The target is a DUF4440 domain-containing protein from Micrococcales, and the sequence here may be just one domain of it. The binder is an antibody Fv, with VH and VL each numbered sequentially along the chain shown.

Target: MAGDVAELDSILADEFTLTHMTGYVQSKAEWLDAIDTGQMQYHRMETMEATINTEGTTPGLTARTLTDATIWGSRATWRLTLRSWFEPHEDEWVITRTVASTW

Starting Fv: VH: QVQLQQSDAELVKPGASVKISCKASGYTFTDDYMHWVKQKPEQGLEWIGYINPESGKTKYNEKFKGKATLTADKSSSTAYMQLNSLTSEDSAVYFCKMQSGSYWGQGTTLTVSS VL: DIVMTQSQKFMSTSLGNRVSVTCKASQNLYQVYAWFQQKPGQSPKTLIYSISPHISGVPDRFTGSGSGTDFTLTINNVQSEDLAEYFCQQIFRFPYTFGGGTKLEIK

Structure prediction before any mutation:
Amino acid sequence: MAGDVAELDSILADEFTLTHMTGYVQSKAEWLDAIDTGQMQYHRMETMEATINTEGTTPGLTARTLTDATIWGSRATWRLTLRSWFEPHEDEWVITRTVASTW
Amino acid sequence: QVQLQQSDAELVKPGASVKISCKASGYTFTDDYMHWVKQKPEQGLEWIGYINPESGKTKYNEKFKGKATLTADKSSSTAYMQLNSLTSEDSAVYFCKMQSGSYWGQGTTLTVSS
Amino acid sequence: DIVMTQSQKFMSTSLGNRVSVTCKASQNLYQVYAWFQQKPGQSPKTLIYSISPHISGVPDRFTGSGSGTDFTLTINNVQSEDLAEYFCQQIFRFPYTFGGGTKLEIK
């Protein structure tokens, strides 16, 4: 939906990348298009554990999630570890990179 | 339990049009995309396109632009594919399939014969 | 368009054997593909999404392997109900495309 894409657009840096559990690296534009075409559908996310890394100048978040999603046609509850990094942008924090793996 | 029930087999003349239906049940129809696939006898499978039932947005394989028109009716939870200007090359089994998961319709056989 | 090639059109085997159905893509799919089974007179059934951990209702004797452009569906301990045609499909880029199929016969 256009509203969901617009919200993601606002919290992601222009240079944002998503590394999928397969190792494929998507640009921001590619990921948002995949959501718009239904190749990626995110139905529900539940965070099980979260760890914040504040060392250095680039804050990070590592979260274990249960994500009900369709990922390239395959719908499942995915056990995903999401590692995300943040940078400041105009008085807000934006995500610059997220790396997904399985747990 | 998710089910996709397609309309019955069709026998039609060249030049006519046909509209194949795919009625969805067991899930919220507008929550997933519906795809259509063509299978010719003794040949491979071809992806025709999809429709997003929520928005009506479609995407077509270039080979089927002008041949197929995909629509959806939210109130009846039914997706439709219209095939125009039928020729013998359009004789095939046509399937609907949900984007997510492994749910296929049972197939609709179209025979175009003079 | 991404071309999916299944070079073997027919395969024959005996009950209990192991068989491998191969598929080659014209470009790297980053493991974004699927395998389908189609029994005579039936609609296709998804056996494997390569990125998915498991599909309910599919016997464990069906496994997928490979990477990049070369993919294999392995059927261990072949059973009589495995008489079918097997197709690969790439689901990485539109338009989605299928391999030509491999028919498995059981002697």

The site spans the target's helical residues Glu30, Asp36 and Thr37, the adjoining Gly38, Gln39 and Gln41, a patch around Thr22 and Tyr24, and the strand and loop residues from Thr70 to Trp78.

All structures and changes in binding here are computed by a model, not measured. Each candidate is built on, and compared with, the best design so far, called the template.

## VH K57H/G101L with VL F92W

VH Lys57 forms a salt bridge with target Asp36, and VH Gly101 hydrogen-bonds to target Gly73, backbone to backbone. VL Phe92 rests against target Tyr24 while its backbone bonds to Gln39. Should we expect VH K57H/G101L with VL F92W to boost binding?

No, a decline is predicted, and the template stays. The model cannot place this candidate with confidence. Histidine may weaken the salt bridge, and leucine or tryptophan may crowd their neighbours, but these effects cannot be separated.

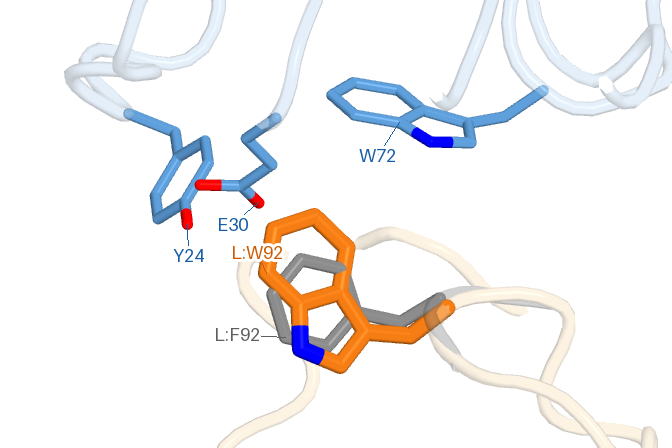
VL F92W near target Tyr24, Glu30 and Trp72, with the old side chain gray, the new one orange and target residues blue. Here and below, any dashes link polar atoms that lie close in one sampled model; the text follows the consensus of the predictions, so the two can differ.

## VH Y33L

In CDR-H1, Tyr33 lies against target Thr37, Gly38 and Gln41 and hydrogen-bonds to the backbone of Asp36. Does VH Y33L help or hurt?

It hurts predicted binding and is dropped. No reliable pose emerges. Leucine removes both the hydroxyl and the flat ring, and either loss could matter.

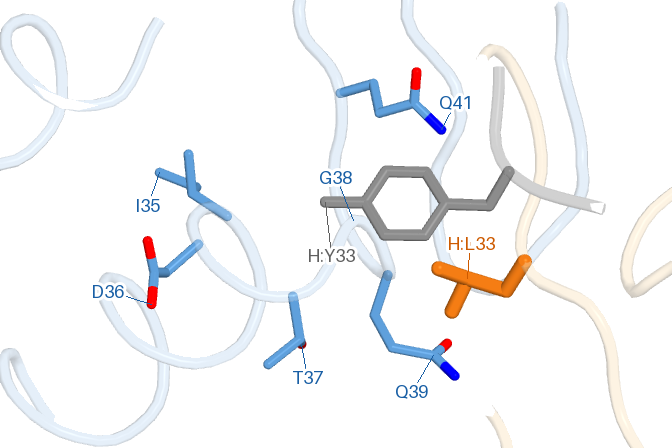
VH Y33L beside target Asp36, Thr37, Gly38 and Gln41.

## VL F94Y

Phe94 of CDR-L3 touches target Thr37 and Gln39. How does VL F94Y affect recognition of the target?

Recognition is predicted to improve, and this candidate becomes the template. Tyr94 keeps that packing and adds a hydrogen bond to the backbone of Thr37. The ring probably already sits where a hydroxyl can reach a partner with little rearrangement.

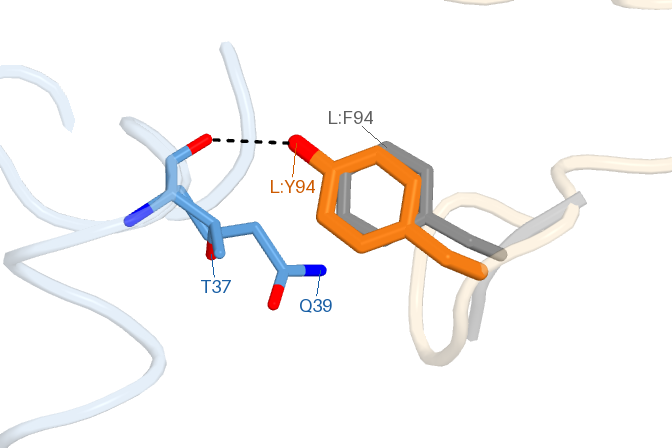
VL F94Y with target Thr37 and Gln39.

## VL V32P

Val32 of CDR-L1 leans on target Trp72. Is VL V32P likely to strengthen binding?

No, expect a decline, so valine stays. Pro32 still touches Trp72, VL Gln31 now meets target Thr22, and VH Tyr33 gains a bond to the Gly38 backbone. However, VH Gln99 stops packing against Gly38, and VH Ser100 loses its hold on target Thr70. Proline's constrained backbone may shift how the whole Fv sits, at the expense of CDR-H3.

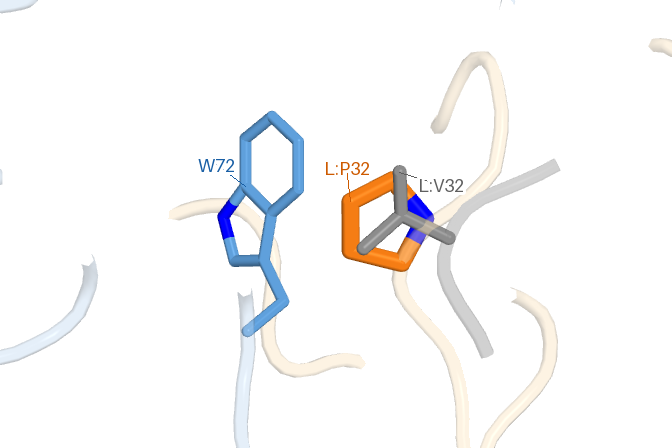
VL V32P next to target Trp72.

## VH S100T

Ser100 of CDR-H3 both touches and hydrogen-bonds to target Thr70. Will VH S100T help or hurt?

It hurts badly in the prediction and is not kept. The model finds no dependable arrangement for the complex. Threonine retains the hydroxyl, so the likely trouble is its extra methyl group, which could crowd the site or alter the loop's shape.

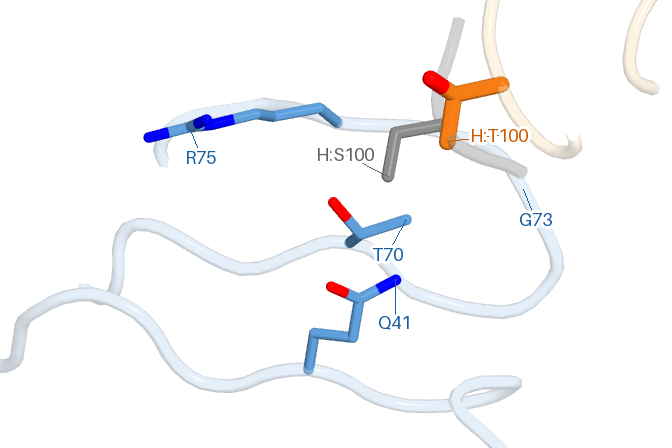
VH S100T among target Gln41, Thr70, Gly73 and Arg75.

## VL R93K

Arg93 of CDR-L3 hydrogen-bonds to target Tyr24 and forms a salt bridge with Glu30. What does VL R93K do to recognition?

Predicted recognition looks essentially the same, and the template keeps arginine. Lys93 loses both interactions and only grazes target Gln39. The contacts do not explain why this costs so little, though exposed polar pairs often add little because water competes for them.

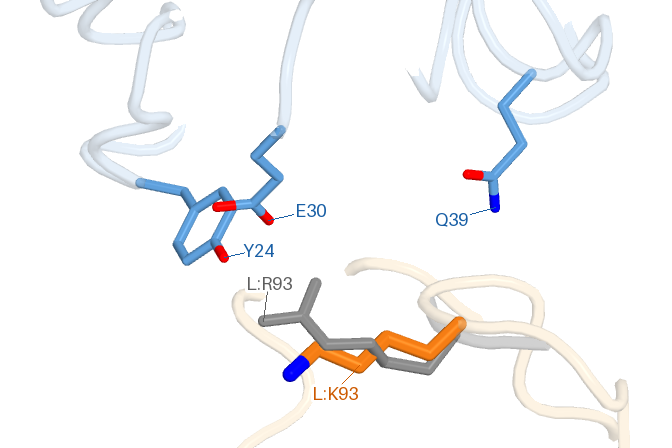
VL R93K with target Tyr24, Glu30 and Gln39.

## VH Y50L with VL S52T/F92Y

VH Tyr50 packs against target Thr37. In this template VL Ser52 just brushes target Ser74 and Trp78, while VL Phe92 contacts Tyr24 and the side of the site at Gln39. Should we expect a boost from VH Y50L with VL S52T/F92Y?

No, a steep decline is predicted, and the candidate is set aside. Its docking is uncertain. Losing the ring over Thr37 could be responsible, but so could the added methyl or hydroxyl in VL.

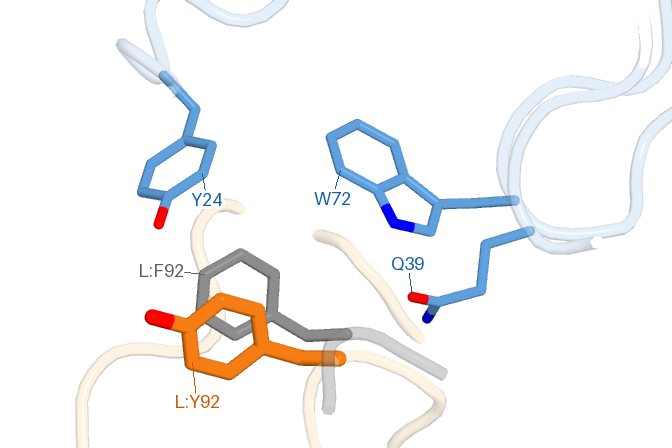
VL F92Y, laid onto the template's pose, near target Tyr24, Gln39 and Trp72.

## VH D32N/Y50W with VL Y94F

VH Asp32 hydrogen-bonds to target Gln41, and VH Tyr50 touches Thr37. VL Tyr94 lies against Thr37 and Gln39 and bonds to the Thr37 backbone. Does VH D32N/Y50W with VL Y94F help or hurt?

It hurts modelled binding greatly, leaving the template unchanged. No trustworthy pose results. Reverting to Phe94 gives up a hydroxyl that helped earlier, but the starting Fv docks without it, so the lost charge or bulkier ring in VH probably contributes too.

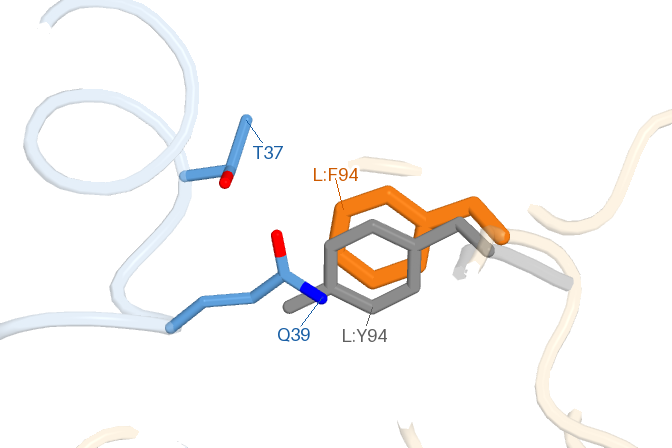
VL Y94F beside target Thr37 and Gln39.

## VL F92L

Phe92 of CDR-L3 sets its ring against target Tyr24 and bonds to Gln39 through its backbone. How does recognition respond to VL F92L?

Recognition is predicted to suffer severely, so phenylalanine stays. The model no longer settles on a binding mode. Leucine could in principle make the same backbone bond, which points to the ring's shape and packing as what is missed.

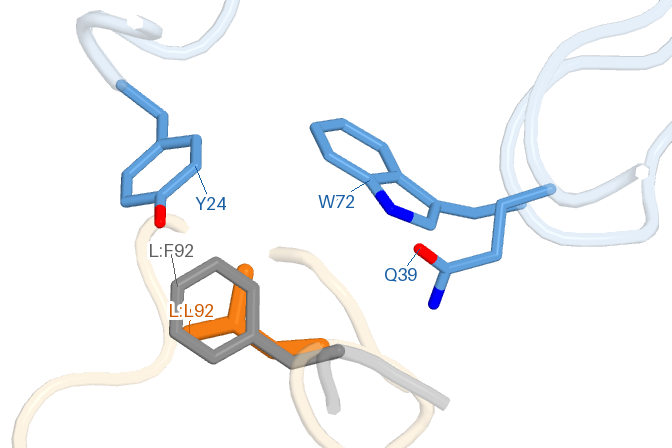
VL F92L with target Tyr24, Gln39 and Trp72.

## VH Y33F

VH Tyr33 covers target Thr37, Gly38 and Gln41 and hydrogen-bonds to the Asp36 backbone. Should we expect VH Y33F to boost binding?

Yes, a boost is predicted, and this becomes the template. Phe33 stays on Thr37 and Gly38 but gives up the hydrogen bond and the Gln41 contact, while VL Ile51 loses touch with target Trp78. These losses do not explain the gain. Perhaps the hydroxyl costs more to strip of water than its bond repays. Together with the leucine result, this suggests the ring is what matters.

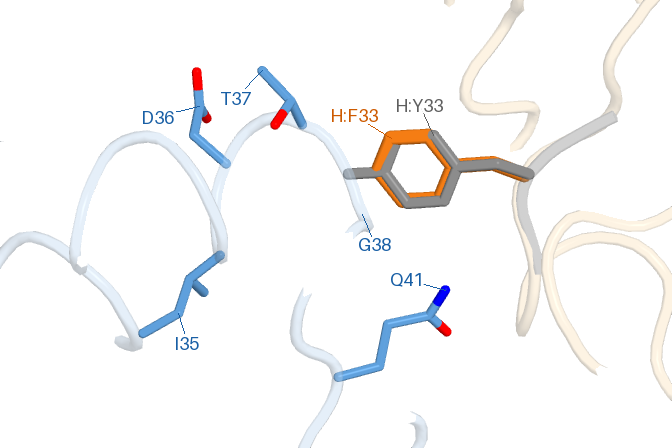
VH Y33F beside target Asp36, Thr37, Gly38 and Gln41.

## VL Y30S/I51M/R93S

VL Tyr30 touches target Tyr24, and VL Ile51 packs against Thr22 and Trp72. VL Arg93 bonds to Tyr24 and pairs with Glu30. Would VL Y30S/I51M/R93S help or hurt?

It hurts sharply by the model's estimate and is discarded. The candidate cannot be positioned reliably. The serines may leave Tyr24 poorly covered, and flexible methionine may fit less snugly than isoleucine, but no substitution can be singled out.

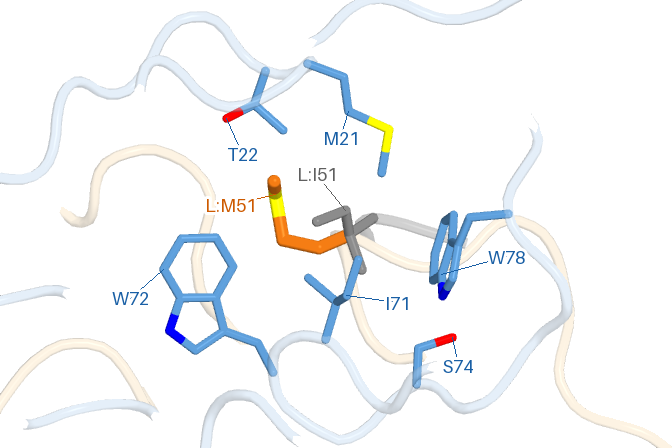
VL I51M, laid onto the template's pose, among target Met21, Thr22, Ile71, Trp72 and Trp78.

## VH D32N with VL Y30E/V32F

VH Asp32 bonds to target Gln41, while VL Tyr30 and Val32 meet target Tyr24 and Trp72 respectively. What effect does VH D32N with VL Y30E/V32F have on recognition?

Computed recognition suffers heavily, and the template holds. The pose is unresolved. Glutamate puts a charge where a ring was packed, and phenylalanine may be too large beside Trp72. D32N has now appeared in two poor candidates, but never alone.

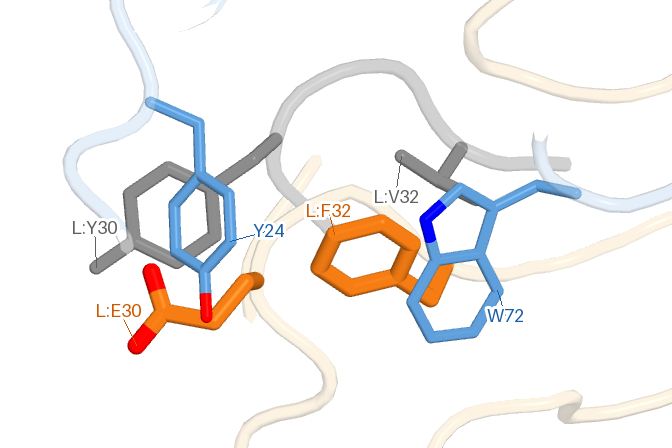
VL Y30E/V32F near target Tyr24 and Trp72.

## VH Y50H with VL Y49T/I91P

VH Tyr50 rests on target Thr37, and VL framework residue Tyr49 lies over target Gly73 and Ser74. VL Ile91 touches Trp72 and, in this template, bonds to Gln39 through its backbone. Is a boost likely from VH Y50H with VL Y49T/I91P?

No, expect a large decline, and none of these substitutions carries forward. The model offers no convincing complex. Both tyrosines give way to smaller side chains, and proline may reshape CDR-L3, so several causes are plausible.

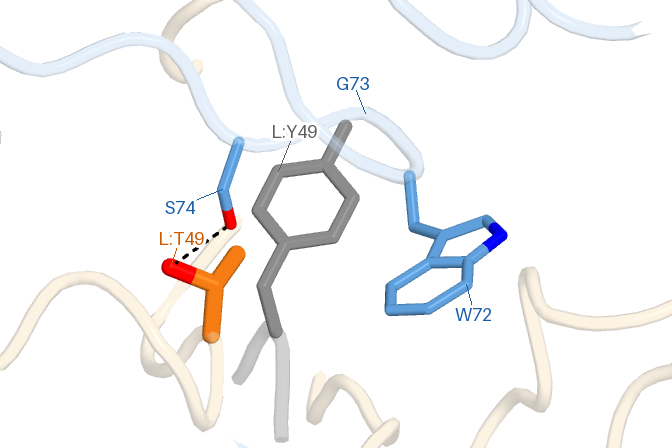
VL Y49T by target Trp72, Gly73 and Ser74.

## VH Q99S

Gln99 of CDR-H3 packs against target Gly38 and hydrogen-bonds to its backbone. Does VH Q99S help or hurt?

It hurts predicted binding a great deal, so glutamine stays. No pose is well supported. Serine can form hydrogen bonds but is probably too short to reach Gly38.

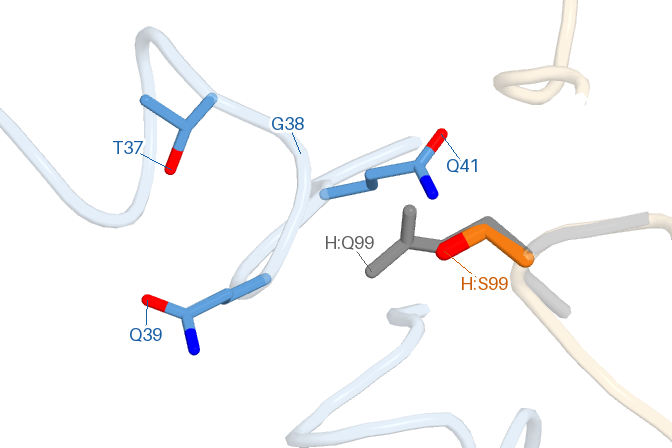
VH Q99S with target Thr37, Gly38, Gln39 and Gln41.

## VH F33M

VH Phe33 lies on target Thr37 and Gly38. How well is the target recognised after VH F33M?

Recognition is far poorer in the model, and phenylalanine is retained. The Fv's placement becomes uncertain. As with leucine, being hydrophobic seems insufficient. Glycine leaves the target backbone exposed, and a flat, rigid ring probably covers it best.

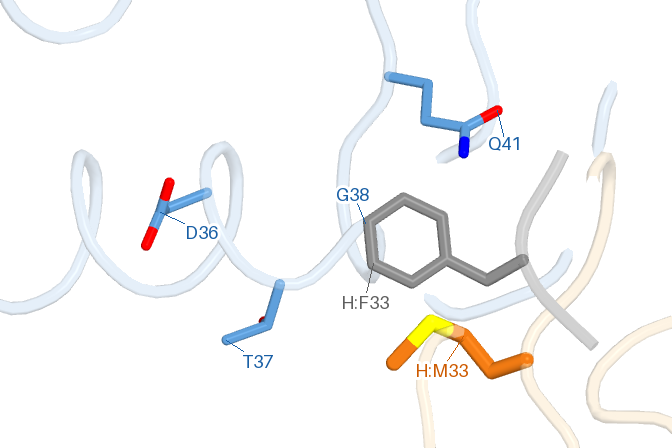
VH F33M beside target Asp36, Thr37, Gly38 and Gln41.

## VH Q99N with VL Y30H/Y96W

VH Gln99 touches and bonds to target Gly38, VL Tyr30 packs against target Tyr24, and VL Tyr96 hydrogen-bonds to Gln39 in this template. Should we expect VH Q99N with VL Y30H/Y96W to boost binding?

Yes, a boost is predicted, and all three enter the template. Asn99 keeps the bond to the Gly38 backbone, though not the packing. His30 stays on Tyr24, and Trp96 makes no lasting target contact. Elsewhere, VH Ser100 gains a bond to target Gln41 and VL Phe92 reaches Trp72, while VL Ile91 loses its backbone bond to Gln39. The loops may settle into a better fit, but no single substitution can take the credit.

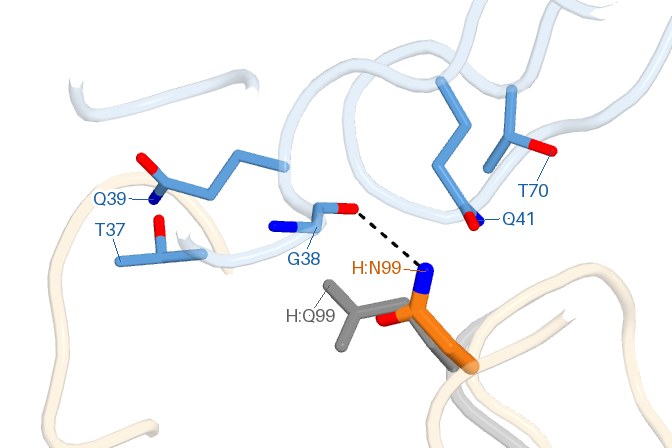
VH Q99N with target Thr37, Gly38, Gln39, Gln41 and Thr70.

## VL S52A

Ser52 of CDR-L2 hydrogen-bonds to target Ser74 in this template. Does VL S52A help or hurt?

Neither, according to the prediction, so serine stays. Ala52 only skims Ser74 and Trp78. The hydrogen bond comes and goes between templates, suggesting that it contributes little.

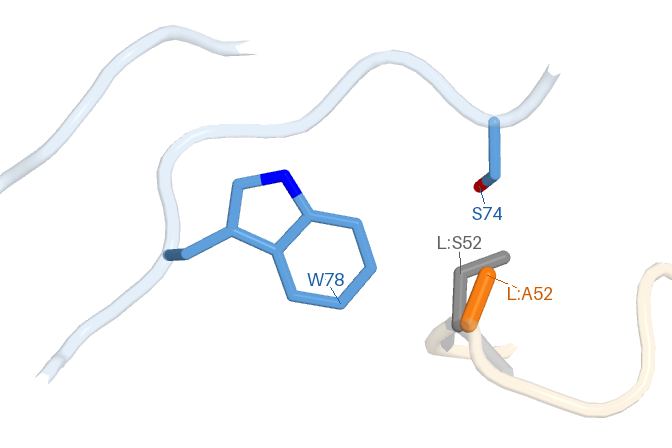
VL S52A near target Ser74 and Trp78.

## What this target wants

The best design carries VH Y33F/Q99N and VL Y30H/F94Y/Y96W. Its predicted binding is far better than that of the starting Fv, and confidence in its modelled interface is moderate.

Final Fv: VH: QVQLQQSDAELVKPGASVKISCKASGYTFTDDFMHWVKQKPEQGLEWIGYINPESGKTKYNEKFKGKATLTADKSSSTAYMQLNSLTSEDSAVYFCKMNSGSYWGQGTTLTVSS VL: DIVMTQSQKFMSTSLGNRVSVTCKASQNLHQVYAWFQQKPGQSPKTLIYSISPHISGVPDRFTGSGSGTDFTLTINNVQSEDLAEYFCQQIFRYPWTFGGGTKLEIK

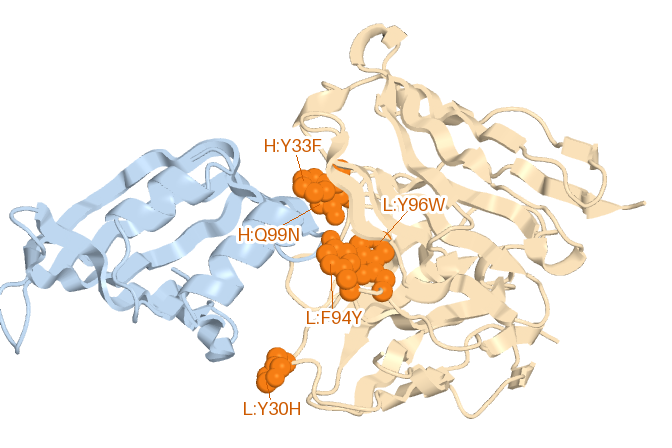
The whole final complex, with the target pale blue, the binder pale orange and side chains that differ from the start as orange spheres.

The predictions favor aromatic rings around target Thr37, Gly38 and Gln39: phenylalanine at VH 33, and tyrosine at VL 94, where the hydroxyl reaches the target backbone. In CDR-H3 they favor an amide at VH 99 to bond with Gly38 and a small serine at VH 100 against Thr70. Target Tyr24 and Trp72 are best met by phenylalanine at VL 92, a ring at VL 30 and compact hydrophobic residues such as VL Val32, Ile51 and Ile91.

VH Asp32, Tyr50, Lys57 and Gly101 and VL Tyr49 also hold contacts in the final model. Like the two isoleucines, they change only in combinations, so their individual importance is uncertain. VL 52 tolerates alanine and VL 93 tolerates lysine, despite the polar contacts lost.

The predictions argue against aliphatic replacements for the rings at VH 33 and VL 92, serine at VH 99, threonine at VH 100 and proline at VL 32.